The target is a response regulator receiver domain-containing protein from Cnuella takakiae.

Target sequence: MLILIVDDNSTELAITDMLLKERLPGVQTLHATNGCEMLNLLDSSSASIGKLPDLILVELYLPNFDGWQAVQNLRDRPTFKELPVAFYSRTKNPKNYLLASRLNTPLFMKGDRLIDHAKSINNLVNWYSGLVTVGDLDNK

Starting minibinder sequence: SKLSDFSEEEQKNARIMARNLRNYVNFLSDDEEMSREERLRIIAEVILELIDDEELRKMVILAVLEMMPEDAEEFRKILEELQ

The two are predicted to dock like this:
Amino acid sequence: MLILIVDDNSTELAITDMLLKERLPGVQTLHATNGCEMLNLLDSSSASIGKLPDLILVELYLPNFDGWQAVQNLRDRPTFKELPVAFYSRTKNPKNYLLASRLNTPLFMKGDRLIDHAKSINNLVNWYSGLVTVGDLDNK
Amino acid sequence: SKLSDFSEEEQKNARIMARNLRNYVNFLSDDEEMSREERLRIIAEVILELIDDEELRKMVILAVLEMMPEDAEEFRKILEELQ
């Protein structure tokens, strides 16, 4: 499983990477610090290996090229528009949660404490698992 | 009406909105001790105050009810009180 993390904060990126690897043993990660680097990595991976990330995590607050624009650019590209994307950011503004929804993109909040980060990563992974399961096979 | 009366894209979007509203209140309540009623009230207020499109409001309400069936009776009551 391959996850692309888009975040310019090296501390937050390291925490997110660590928590993903704890929750998903054997997961591999790619890192980008802005939307341009994200697109370059996607173009490079698609062309050279024919493999795209299974999931992209995007911080809302990026320098020069915010996370909103990064996800809009993904949705505008036919090759990338169906890639699973989630925002992973620190925001308590309900308008941001509604804006993310208009991009058909869930938003998970980075917690202030490590345990809150871990809860959010677990919820995010559970959401992703629901996307890749075949229908309601576990329905009772 | 049921959520299934809408297109597949509308259903998908409404479920994402319902999930995002739950994500919002769940982490808001971790910082403060909030009752179940207070969390449901915040979801209802965001829907009614911040979603302008009437048809979208209906779809999101239906998606919340689908996502949180144990809370459905209380959520409907709160919506009636706020309208």

All structures and changes in binding described here are predicted, not measured.

How does R19I affect the binder's affinity for the target? Predicted affinity increases over the starting design. R19, in the binder's first helix, rests against target W127, whereas I19 only grazes target P106 and W127. Removing a charge beside this nonpolar patch may help, and binder I16 also gains contact with target P106. This mutant becomes the running best.

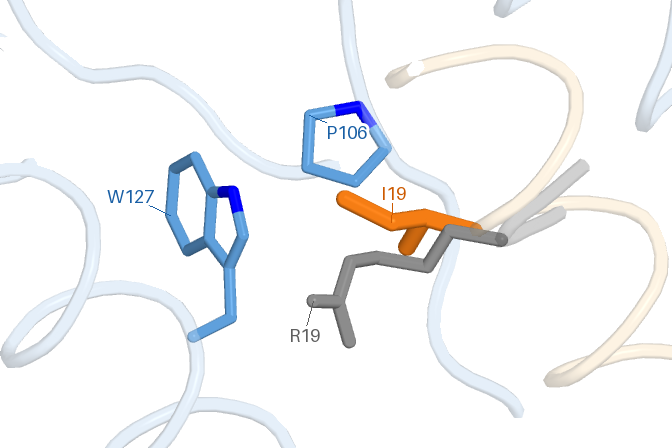
R19I is shown by target P106 and W127, with the old side chain gray, the new one orange and target residues blue. These views use one predicted model apiece and draw its polar contacts as dashes; the discussion ignores those that don't recur across predictions.

If N20T/L50F/I51V were adopted, would it be worth keeping? No, predicted binding declines sharply, and the binder cannot be placed reliably. Binder N20 had hydrogen-bonded to target S101 and the backbone of Y97, T105 and L107, while binder L50 and I51 lay against target L98. The shorter, branched threonine probably cannot reproduce that network, though the other substitutions may share the blame.

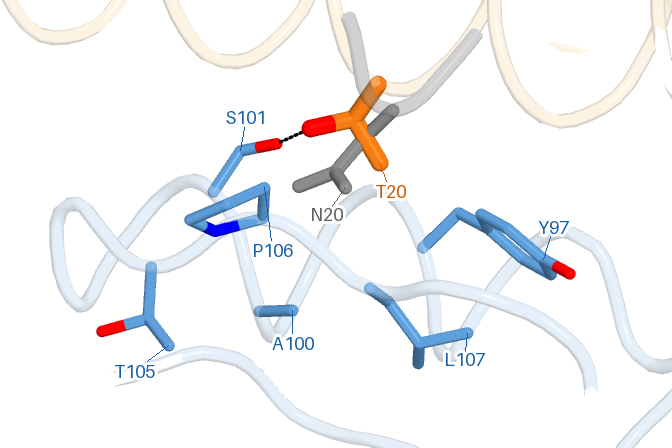
N20T is shown among target Y97, S101, T105 and L107.

What would you expect if E8P/F27L/L50N were applied to the running best? Expect weaker binding. Binder position 8 has no steady target contact either way, and L27 still meets target K92 and M109. In the binder's second helix, however, N50 gives up leucine's contacts with target P94, K95 and L98, and the binder shifts. A small polar side chain plausibly suits this largely nonpolar surface poorly.

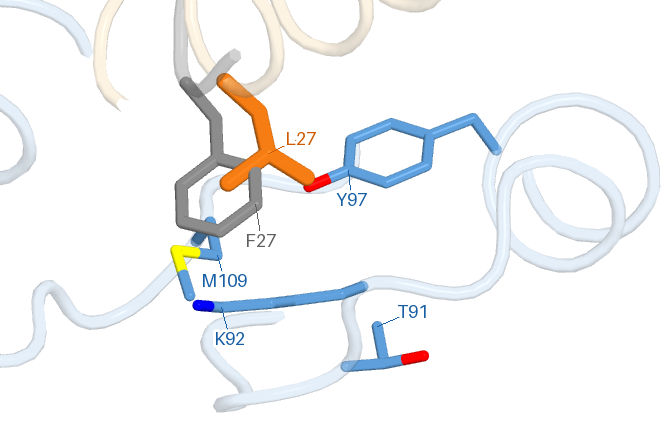
F27L is shown beside target K92, Y97 and M109.

What effect does I16L/N26D/L50Y have on affinity? Computed affinity increases, making this the running best. Binder L16 keeps the contacts with target S101 and N104 through P106, binder D26 brushes target N123, and binder Y50 retains only target P94. As the binder shifts, its L21 reaches target L98 and its Y24 hydrogen-bonds to the backbone of target K92, while its N13 loses hydrogen bonds. The new seating may explain the gain, which cannot be assigned to one substitution.

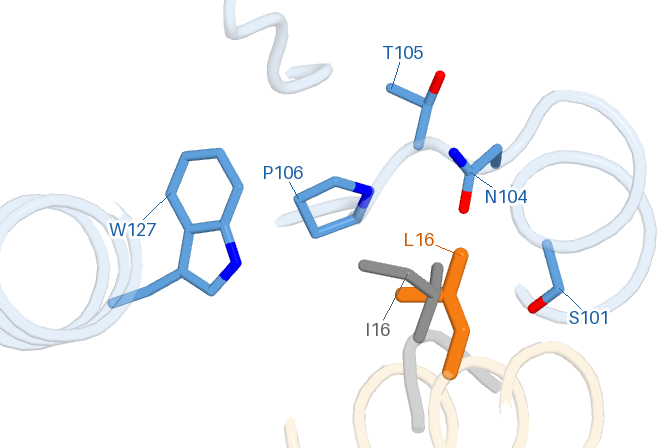
I16L is shown beside target S101, N104, T105 and P106.

Would L28G be worth keeping for binding purposes? No, modelled binding declines greatly. Binder L28 leans on target K92, and glycine makes no steady contact. Binder Y24 also loses its hold on target K92 and M109. The lost packing, or glycine's tendency to loosen a helix, may be costly when the neighboring residues stay unchanged.

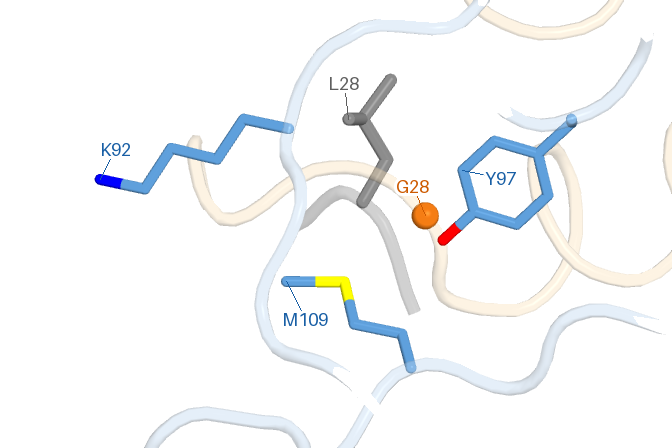
L28G is shown near target K92, Y97 and M109.

What should happen if F27G/L28G/I42A is tested against the target? Expect roughly unchanged binding, so the running best stands. Binder F27 had contacted target M109, D116, K119 and S120; now both glycines merely skim M109, and binder A42 grazes target P94. Since L28G alone is so damaging, F27G/I42A appears to compensate, although the contacts do not show clearly how.

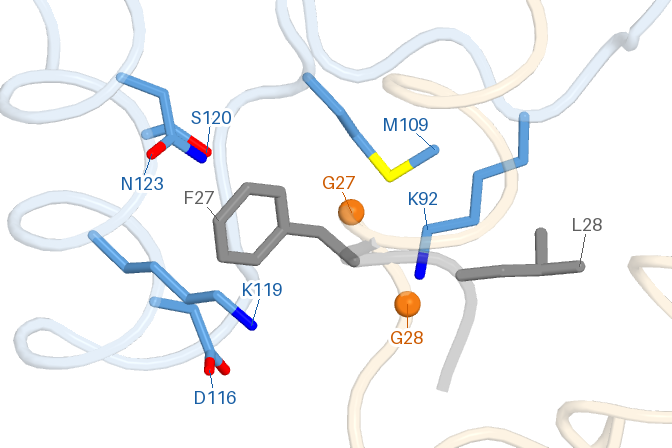
F27G/L28G is shown with target K92, M109, D116 and K119.

How does affinity respond to L16I/N23K/Y24W? Predicted affinity decreases steeply, with no dependable bound arrangement. Binder N23 had hydrogen-bonded to the backbone of target L107, and binder Y24 had nestled among target K92, P94, Y97 and M109. Isoleucine at binder position 16 was tolerated earlier, so suspicion falls on the long, charged lysine and the bulkier tryptophan.

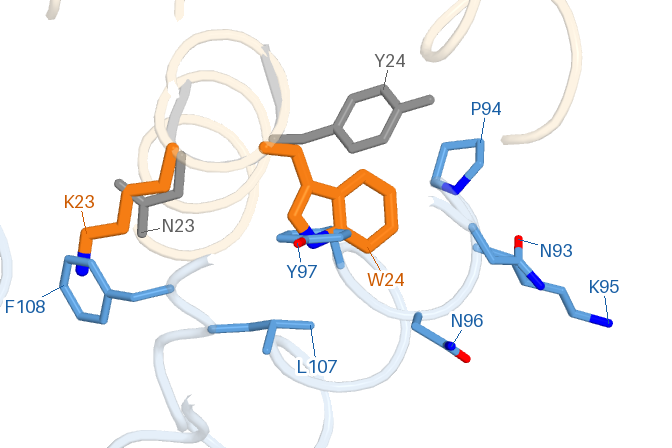
N23K/Y24W is laid onto the earlier design's pose, near target P94, Y97, L107 and F108.

If L21T were adopted, would it deserve to stay? No, computed binding is far weaker. Binder L21 sits against target L98, which threonine scarcely reaches, and binder Y24 loses contacts too. This single substitution suggests that position 21 needs enough nonpolar length to cover the target's leucine.

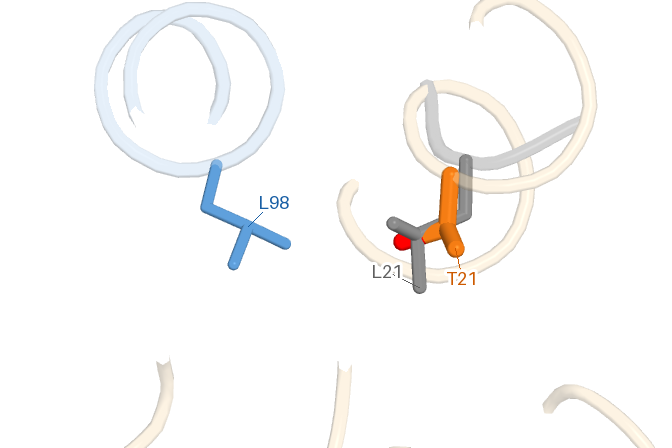
L21T is shown opposite target L98.

What would you expect from I19F/F27G/I42A? Expect stronger binding; this mutant becomes the running best. Binder I19 no longer has a steady contact, whereas F19 settles against target P106, F108 and W127, a patch well suited to an aromatic ring. Binder G27 gives up most of phenylalanine's contacts, and A42 makes no lasting ones. The new ring is an attractive explanation, but F27G/I42A seemed helpful alongside L28G and may contribute here too.

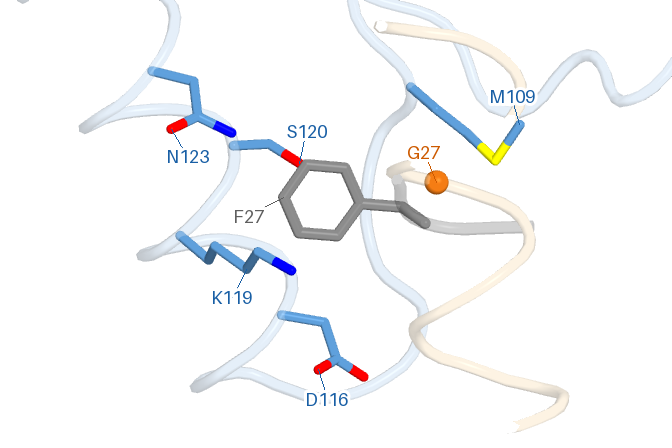
F27G is shown near target M109, D116, K119 and S120.

What does M17L/F19M/L28F do to affinity? There is no discernible predicted effect, and the running best stays. Binder L17 still meets target L98 and S101, and binder F28 still meets target K92 and M109. Binder M19 keeps target P106 and W127 but loses F108, while binder E33 gains a salt bridge to target K92. These hydrophobic exchanges seem to preserve most of the useful packing.

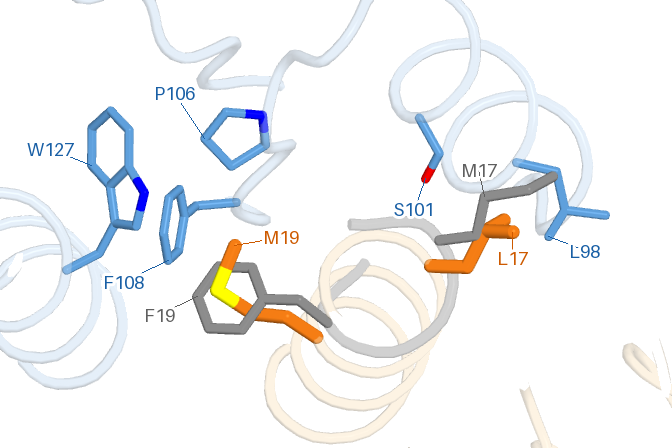
M17L/F19M is shown with target L98, S101, P106, F108 and W127.

Is N20F worth adopting for binding purposes? No, predicted binding declines drastically, and no reliable complex emerges. Phenylalanine cannot make the amide's hydrogen bonds to target S101 and the backbone of Y97, T105 and L107. Its ring is probably also too large for the space binder N20 occupies.

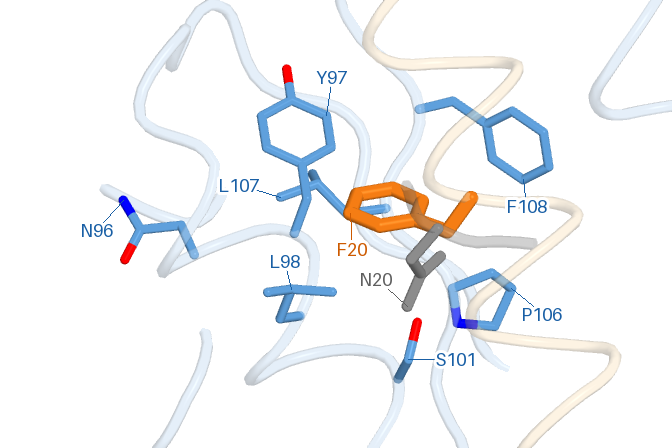
N20F is shown among target Y97, S101, P106 and L107.

How would you expect F19W/L28Q/I51N to fare against the target? Expect weaker binding. Binder W19 keeps target F108 and W127 but loses P106, binder Q28 keeps target M109 but loses K92, and binder N51, in a loop, lets go of target L98. Each substitution sheds some packing, so any of them could contribute.

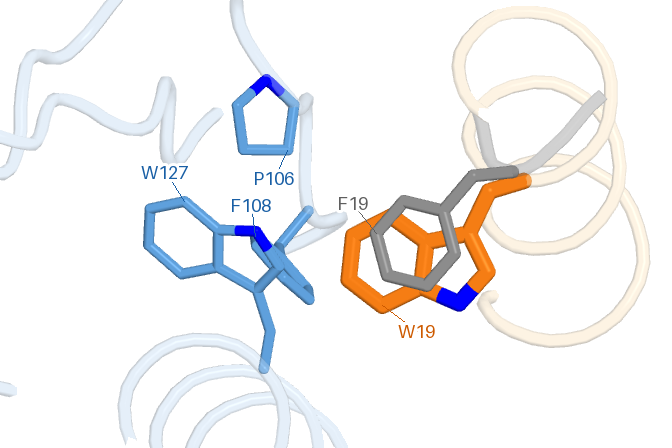
F19W is shown beside target P106, F108 and W127.

How does N23L/Y24I/Y50I change affinity? Modelled affinity decreases greatly, and the binder's placement becomes uncertain. Leucine cannot supply binder N23's hydrogen bond to the backbone of target L107, and the isoleucines replace rings that both lay against target P94. This echoes the earlier joint replacement of binder N23 and Y24, without separating their roles.

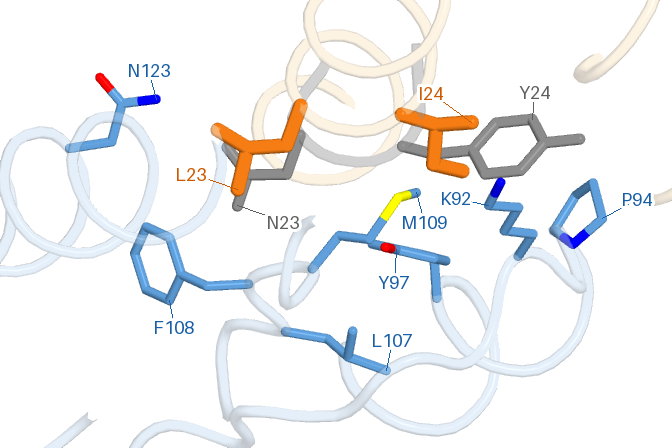
N23L/Y24I is shown with target K92, P94, Y97, L107 and F108.

If Y24P/D30N/Y50W were adopted, would it be worth keeping? No, predicted binding declines severely. Of tyrosine's partners, binder P24 retains only target Y97, and proline probably distorts the first helix. Binder N30 escapes the like charge of target D116 but forfeits a salt bridge to target K119. Binder W50 contacts target K95 instead of P94. Proline is the likeliest cause, though it is not tested alone.

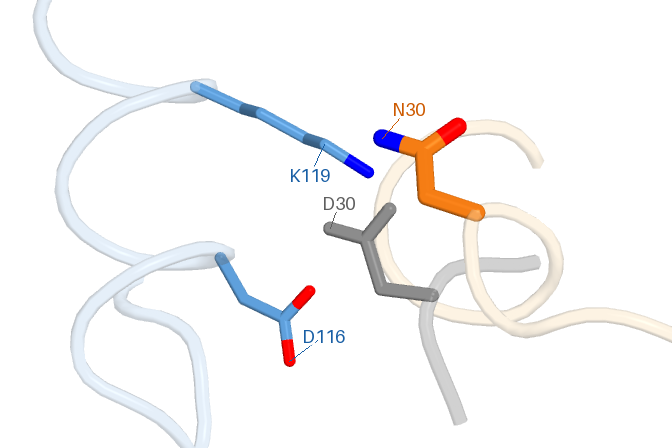
D30N is shown near target D116 and K119.

What would you expect if N13D/L21R/D30G were applied? Expect binding to weaken. Binder position 13 remains a marginal contact. Binder R21 still reaches target L98 and hydrogen-bonds to the backbone of P94, while binder G30 trades the salt bridge for a backbone hydrogen bond to target R113. However, binder V46 and I51 lose target P94 and L98, respectively. A charge at position 21 may unsettle that nonpolar cluster.

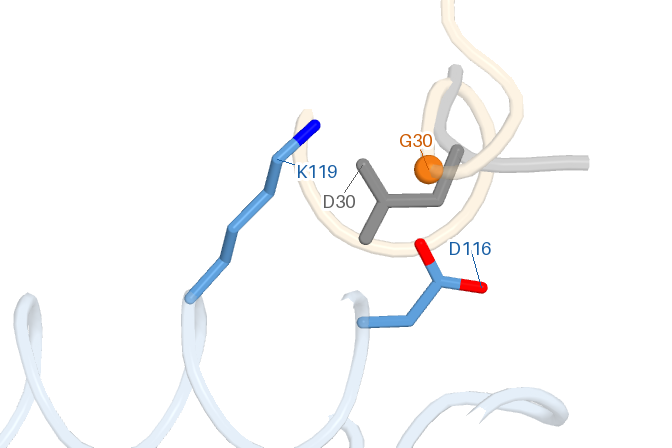
D30G is shown near target D116 and K119.

What is the effect of L16V/M17D/L21A on affinity? Computed affinity decreases by a large margin. Binder V16 loses target T105 and P106, and neither binder D17 nor A21 holds target L98. The aspartate's new hydrogen bond to target S101 apparently cannot offset the lost packing. As with L21T, uncovering target L98 accompanies a large decline.

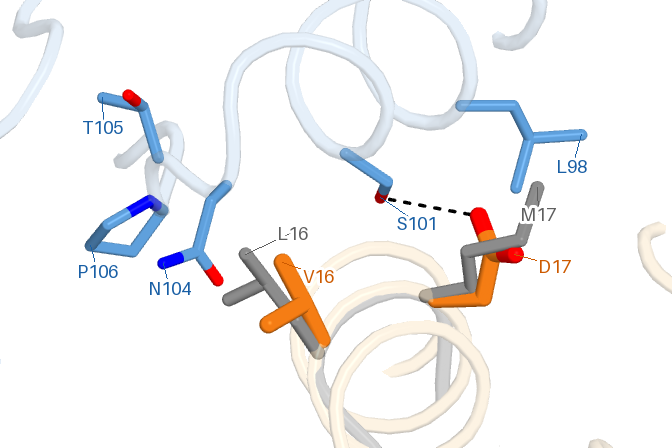
L16V/M17D is shown with target L98, S101, N104, T105 and P106.

What should happen to binding with E10S/N20G/N23Q? Expect it to weaken. Binder position 10 has no steady target contact before or after. Binder G20 loses the asparagine's hydrogen bonds, and binder Q23 keeps target F108 but no longer bonds to L107, losses that probably explain the decline. It is milder than with the mutants carrying N20T or N20F, perhaps because glycine crowds nothing.

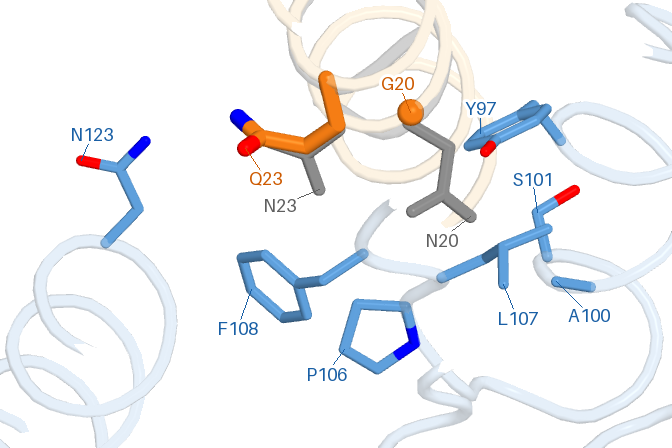
N20G/N23Q is shown among target Y97, S101, L107 and F108.

The best design overall carries I16L/R19F/N26D/F27G/I42A/L50Y relative to the start and is predicted to bind far better, with a confidently modelled interface.

Final sequence: SKLSDFSEEEQKNARLMAFNLRNYVDGLSDDEEMSREERLRAIAEVILEYIDDEELRKMVILAVLEMMPEDAEEFRKILEELQ

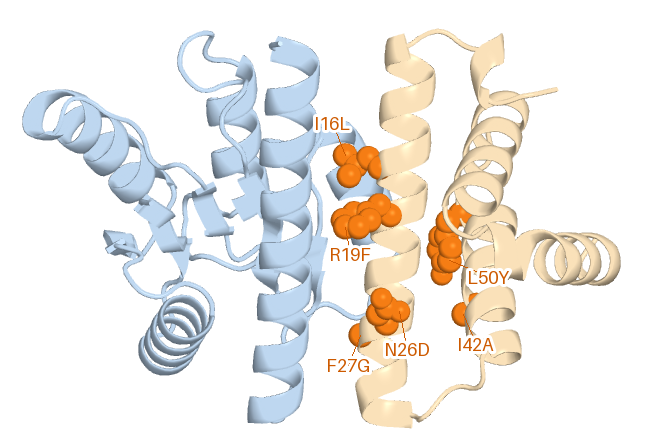
The final complex is shown with the target pale blue, the binder pale orange and side chains that differ from the start as orange spheres.

Against this target, the predictions favor a helix with short amides surrounded by hydrophobic packing. Binder N20 bonds to target S101 and the nearby backbone, and binder N23 to the backbone of target L107. Every mutant replacing either fares worse, although only N20 is tested alone.

Around them, the predictions favor binder L21 over target L98, binder Y24 against target P94 and Y97, and phenylalanine or perhaps methionine at binder position 19, facing target P106 and W127. Sizeable, largely nonpolar side chains at binder positions 16, 17, 28, 46, 50 and 51 complete the interface, while position 27 can do without a ring. They disfavor bulk at position 20, proline in the middle of the first helix, glycine at position 28 on its own, and short or charged replacements facing target L98.